Mutating a minibinder against a Pontibacter DUF5655 protein

A tryptophan on a target helix marks the edge of this site, beside strands that carry more aromatic side chains and loops rich in lysine. The target is a DUF5655 domain-containing protein from an unclassified Pontibacter, and the binder is a helical miniprotein of 66 residues. All structures and outcomes here are computed predictions, and none is an experimental measurement.

Target sequence: MADKTDDAIIEFFKGRESLLKLFRLLRQVIERNYSPEIKVSKTQISFGERYKYIWVWLPQMWVVKRPEGSLALTIVTGEKLSSDRIVESVQPKKGYWTHHMIIENEKGIDDQIEDLIKKSYDFYIERLGNNKQQRAKKKTSR

Starting binder: EEWEKLLKGLPPENRALIFAFIMLVEEEEVSLEDVIEAIRKQPLSPEEREKIIKFMKEYWKEEREQ

At the start, binder helix 2 lies across the target's strands, with F19 against target W57 and M61, and M23 against target W55, W57, T74 and T98. Each variant is made from, and compared with, the parent, meaning the best design so far.

1. L7->M + L17->I. Binder L7, in helix 1, touches target M61, and L17, in helix 2, touches target V90. The variant comes out about level in the prediction, and the parent stays. M7 rests on target W62 instead, while I17 keeps the V90 contact, so these similar hydrophobic side chains seem to be tolerated.

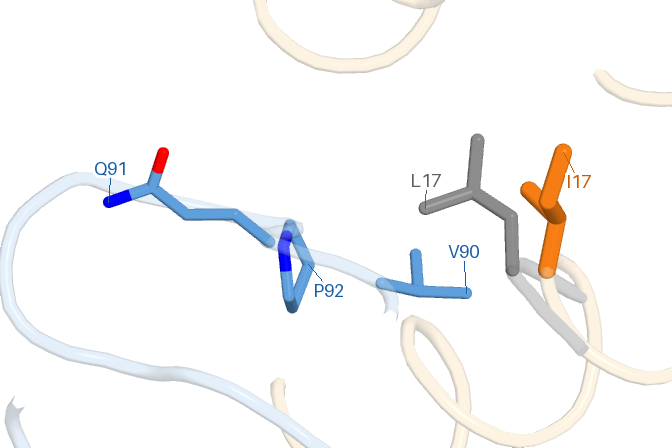
Binder L17->I near target V90, Q91 and P92, with the old side chain gray, the new one orange and target residues blue. These views use one predicted model apiece and draw its polar contacts as dashes; the discussion ignores those that don't recur across predictions.

2. K8->S + R15->K + L24->Q. K8, in helix 1, has no lasting target contact. In helix 2, R15 hydrogen-bonds to the target M61 backbone and lies against W62, and L24 touches target P92, K93 and Y96. Predicted binding is essentially unchanged, and nothing is kept. K15 bonds to the target W62 backbone, plausibly standing in for arginine, and Q24 touches only target P92.

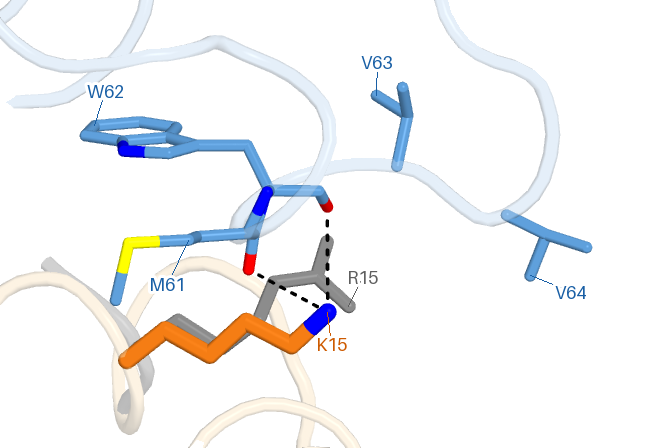
Binder R15->K with target M61, W62, V63 and V64.

3. W3->K + A16->G + L24->Q. W3, in helix 1, leans on target K42 and T43. A16, in helix 2, meets target W62, E88 and H100, and L24 meets target P92, K93 and Y96. The variant is predicted to bind more weakly and is dropped. It cannot be placed reliably, so contacts offer no explanation. A lysine near target K42 might be repelled, but that mutation is not isolated.

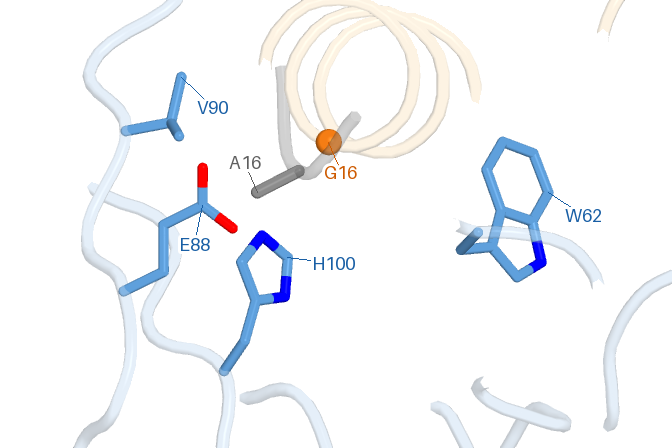
Binder A16->G with target W62, E88, V90 and H100.

4. E26->Q + E28->P. E26, at the end of helix 2, hydrogen-bonds to target Q44 and forms a salt bridge with K52. E28, in the following loop, has no regular target partner. The variant comes out ahead in the prediction and becomes the parent. Q26 hydrogen-bonds to target W55, and P28 sits against target R50 and Y51. Proline may both add contact surface and stiffen the loop, though either mutation could be responsible.

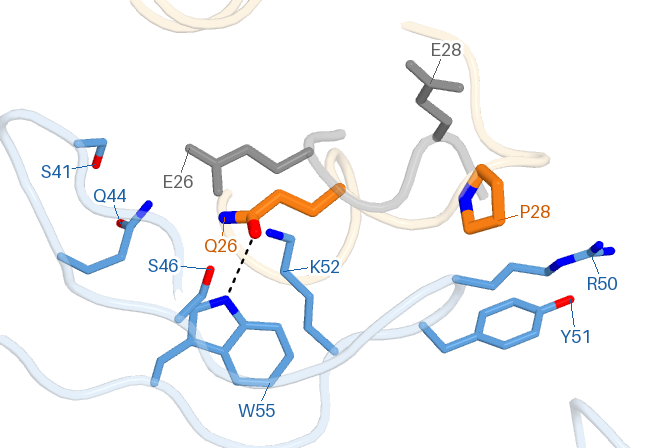
Binder E26->Q + E28->P with target Q44, R50, Y51, K52 and W55.

5. W3->Y + L17->V + E29->K. W3 touches target T43, L17 grazes target V90, and loop residue E29 lies against target Y51 and hydrogen-bonds to it. The set is predicted to destabilize the complex and is discarded. No dependable binding geometry emerges. Lysine may be a poor match for the basic surroundings of target Y51, although the other mutations could also matter.

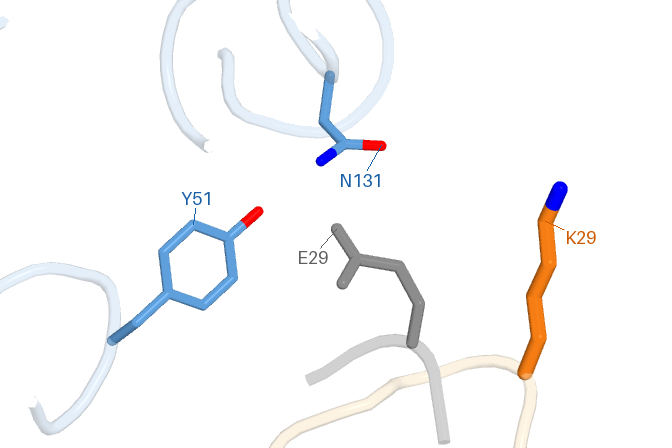
Binder E29->K with target Y51 and N131.

6. L7->Y + E27->K + Q66->E. L7 touches target W62, loop residue E27 hydrogen-bonds to target Y96 and pairs with R127, and terminal Q66 has no persistent contact. This variant is predicted to bind far more weakly, so the parent stands. Its placement is too uncertain to read contacts from. Charge reversal beside target R127 is a plausible cause, untested on its own.

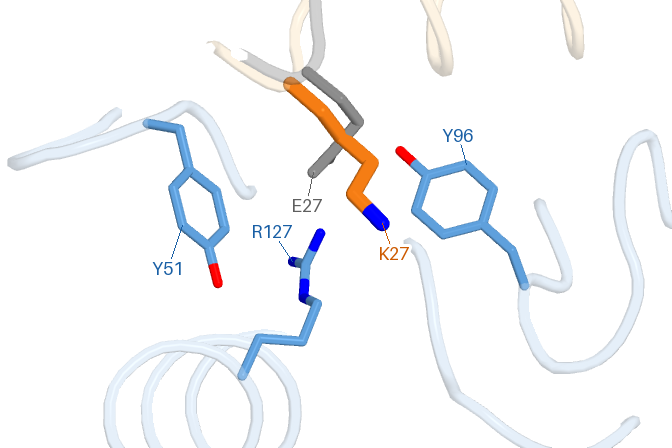
Binder E27->K with target Y51, Y96 and R127.

7. F19->K + E27->L + Y59->S. F19, in helix 2, rests on target W57 and W62, E27 engages target Y96 and R127, and Y59, in helix 4, hydrogen-bonds to target Q44. The variant comes out behind in the prediction and is not kept. The binder shifts: K19 bonds to target Q44 and the T43 backbone, L27 meets target W55, and S59 loses touch. K19 still lies along the tryptophans, but probably replaces an aromatic ring poorly. The separate effects are unresolved.

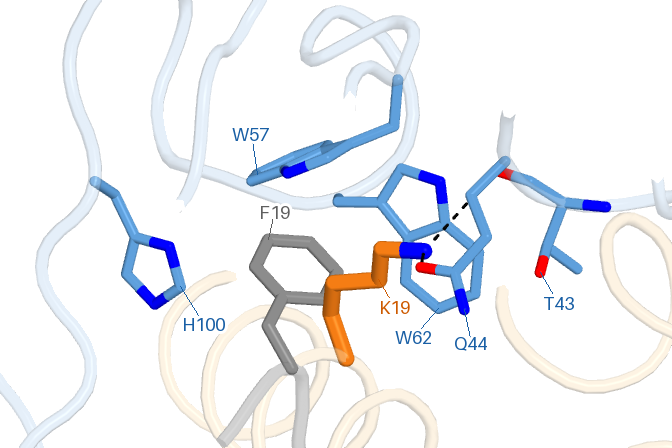
Binder F19->K with target T43, Q44, W57 and W62.

8. A38->H. A38, in helix 3, only brushes target P92. The prediction is about even, and the parent is retained. H38 reaches target K93, while elsewhere the binder gains contacts with target M61 and W57 and gives up some with W62. These changes may offset one another.

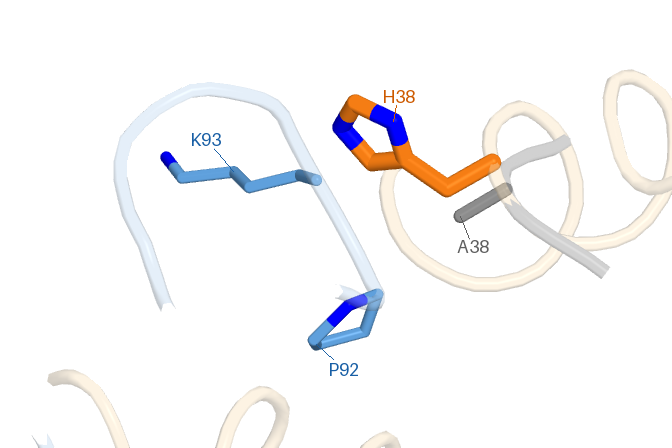
Binder A38->H with target P92 and K93.

9. Q26->D + V30->D + A38->H. Q26 hydrogen-bonds to target W55, loop residue V30 has no settled contact, and A38 skims target P92. The variant is predicted to bind more tightly, and all three mutations carry forward. D26 keeps the W55 bond and adds a salt bridge to target K39. D30 pairs with target K93, which H38 also touches. Since H38 alone makes little difference, the likely gain is from acids meeting target lysines, perhaps with help from the histidine.

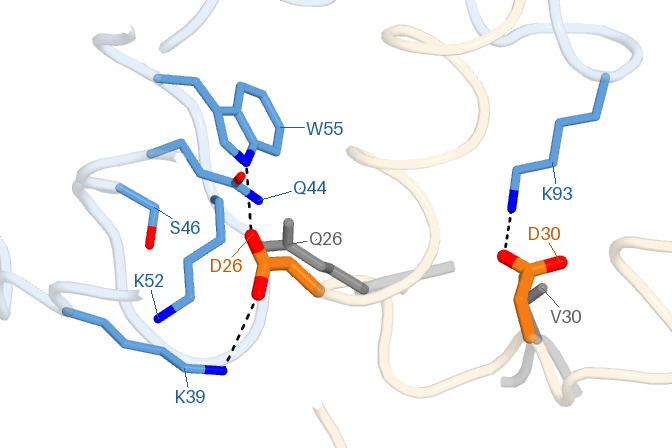
Binder Q26->D + V30->D with target K39, K52, W55 and K93.

10. L7->A + L24->Q + E27->Q. L7 contacts target W62, L24 contacts target K93 and Y96, and E27 bonds to target Y96 and R127. The combination comes out behind in the prediction and is set aside. A7 no longer reaches the target. Both glutamines hydrogen-bond to target Y96, and Q27 exchanges the salt bridge for a bond to the target K52 backbone. Shortening L7 may cost hydrophobic packing, but the contacts do not single out a cause.

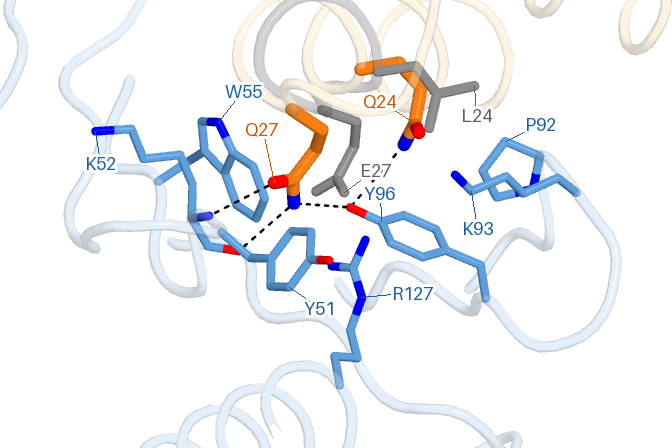
Binder L24->Q + E27->Q with target K52, W55, K93, Y96 and R127.

11. F19->K + A20->L + E29->D. F19 lies on target W57 and W62, its helix neighbor A20 on target P92 and T98, and E29 bonds to target R50 and Y51. Weaker binding is predicted, and the parent remains. K19 hydrogen-bonds to target Q44, L20 trades target T98 for V90, and D29 keeps only the R50 salt bridge. A charge beside the tryptophans or extra bulk at binder position 20 could each disturb the fit.

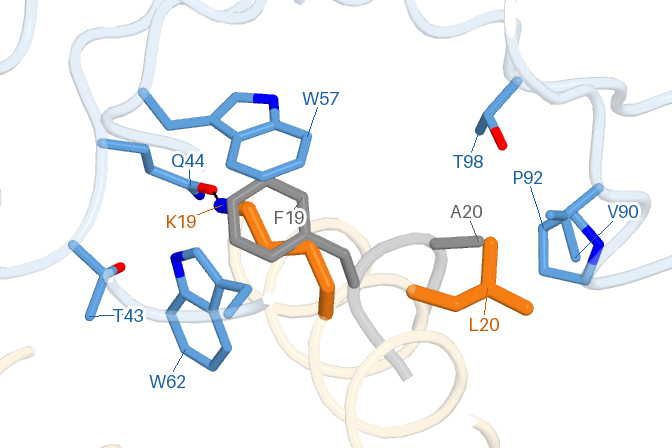
Binder F19->K + A20->L with target W57, W62, V90, P92 and T98.

12. L17->G + P28->A + E29->D. L17 lightly contacts target V90, while P28 and E29 both engage target R50 and Y51. The mutations are predicted to destabilize the complex greatly and are dropped. The binder finds no reliable position, leaving no contacts to interpret. Glycine within the helix and loss of the loop proline may make the binding face too flexible.

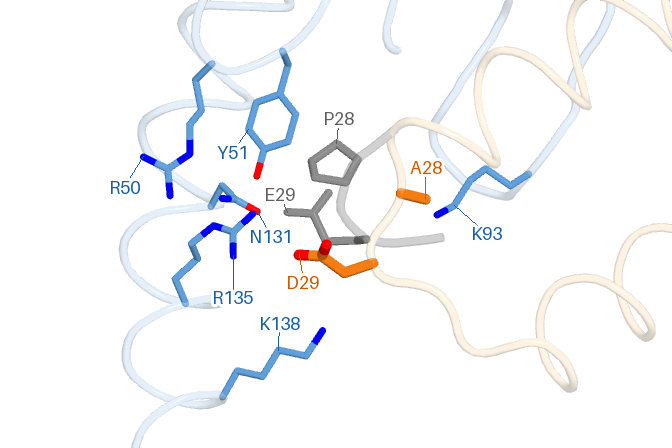
Binder P28->A + E29->D with target R50, Y51, K93 and N131.

13. E27->Q. E27 lies against target Y96, hydrogen-bonds to it and forms a salt bridge with R127. This mutation is predicted to stabilize the complex and joins the parent. Q27 keeps the Y96 bond, nestles against target K52 and W55, and bonds to the K52 backbone. Binder E29 now pairs with target R127 and K93. An amide can donate a hydrogen bond where a carboxylate cannot, which may explain the gain. The setback in variant 10 therefore seems to involve its other mutations.

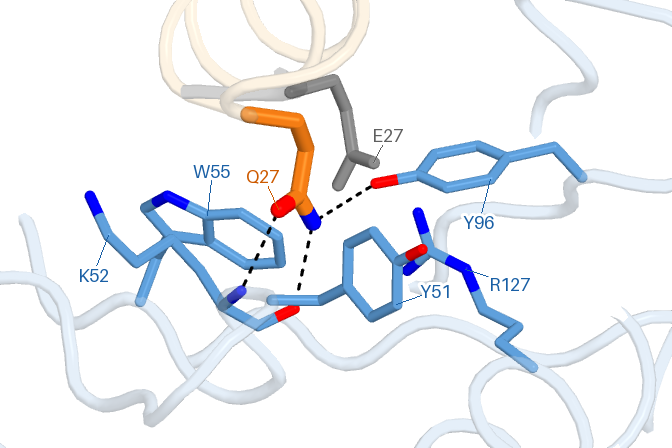
Binder E27->Q with target Y51, K52, W55, Y96 and R127.

14. A16->G + L24->Q + E29->D. A16 touches target E88 and bonds through its backbone to target H100. L24 touches target P92, K93 and Y96, and E29 meets target Y51, K93 and R127. The variant is predicted to bind more tightly and becomes the parent. G16 keeps the backbone bond, Q24 rests on target K93, and D29 bonds to target R50 and Y51. Binder M23 also gains target H100, and D26 gains target S46. The helix may settle more snugly, though no single mutation can be credited.

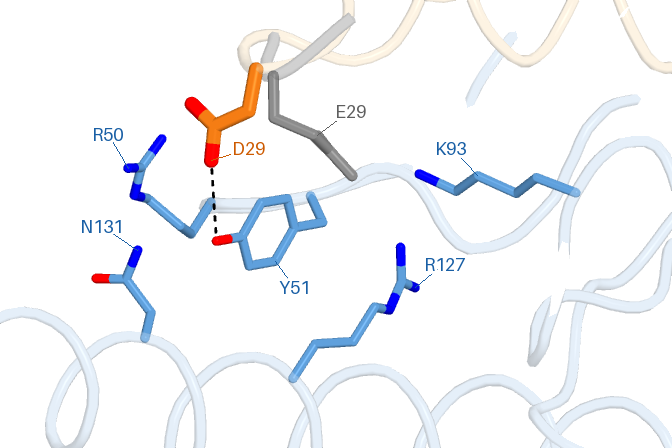
Binder E29->D with target R50, Y51, K93 and R127.

15. R15->K + V25->Y. R15 lies along target W62, and V25, also in helix 2, has no consistent target contact. The pair comes out far behind in the prediction and is rejected. K15 scarcely reaches W62, and Y25 finds no target partner. Binder G16, L17 and F19 lose their contacts with target H100, V90 and M61, respectively. The bulky tyrosine may indirectly disturb how the helix sits.

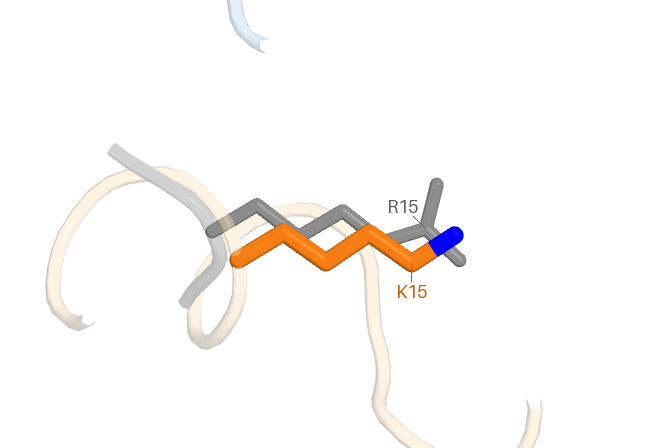
Binder R15->K, with the old binder laid onto the new pose and no target residue close enough to draw.

16. R15->K. The parent's R15 again rests against target W62. The variant is predicted to bind about as tightly as the parent, which is kept. K15 preserves the contact, as another long basic side chain might. This points to V25->Y, alone or together with the lysine, as the source of the loss in variant 15.

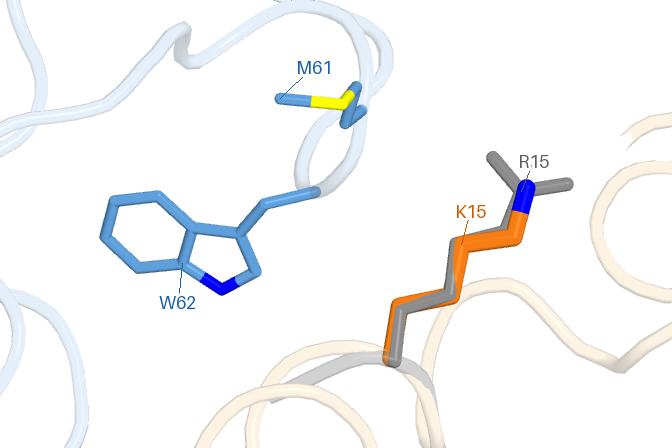
Binder R15->K with target M61 and W62.

17. I22->V. I22, in helix 2, makes glancing contact with target T43 and Q44. The prediction comes out roughly level, and the parent holds. V22 makes the same faint contacts, suggesting that the missing methyl group contributes little.

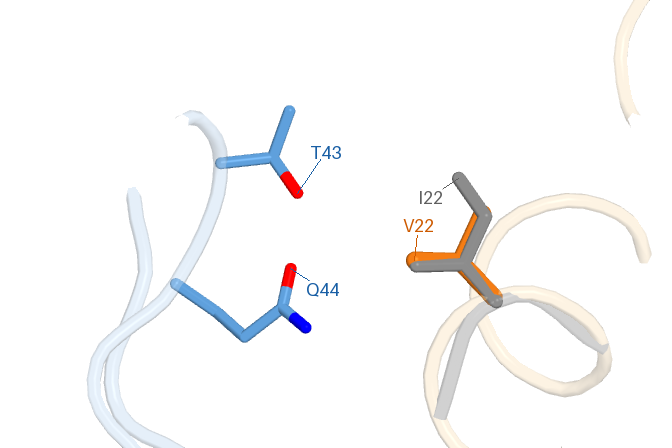
Binder I22->V with target T43 and Q44.

The best design is variant 14, which comes out far ahead of the start in the prediction and has a confidently modelled interface. It carries A16->G + L24->Q + E26->D + E27->Q + E28->P + E29->D + V30->D + A38->H.

Final binder: EEWEKLLKGLPPENRGLIFAFIMQVDQPDDSLEDVIEHIRKQPLSPEEREKIIKFMKEYWKEEREQ

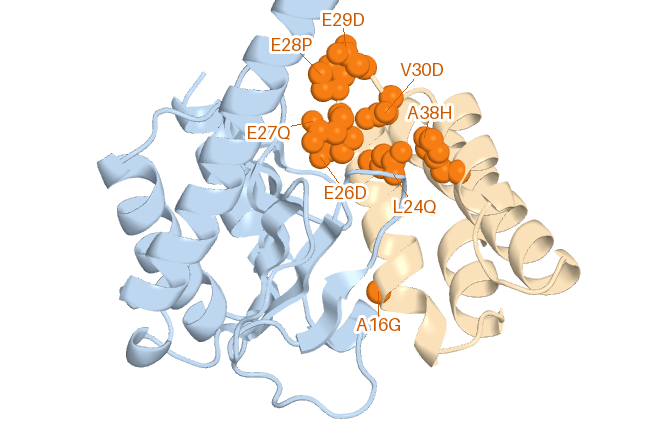
The whole final complex, with the target pale blue, the binder pale orange and side chains that differ from the start as orange spheres.

Against this target, the predictions favor a hydrophobic helix face followed by a polar, acidic loop. On the helix, binder F19 and M23 cover the patch around target W57, with small residues at 16 and 20 facing target H100 and T98. Binder F21 touches target P92, although neither it nor M23 is varied. Either arginine or lysine at binder position 15 suits target W62.

From the helix end into the loop, the predictions favor acids facing basic groups: binder D26 with target K39 and K52, D29 with target R50, and D30 with target K93. Binder position 27 prefers neutral glutamine, the only gain isolated by a single mutation, and P28 sits against target Y51.

The predictions disfavor variants with lysine at binder positions 19, 27 or 29, added bulk at 20 or 25, alanine or tyrosine at 7, glycine at 17, or replacement of W3 or P28. These warnings all come from combined mutations and are tentative, since A16->G, L24->Q and E29->D each appear in losing variants as well as in the final design.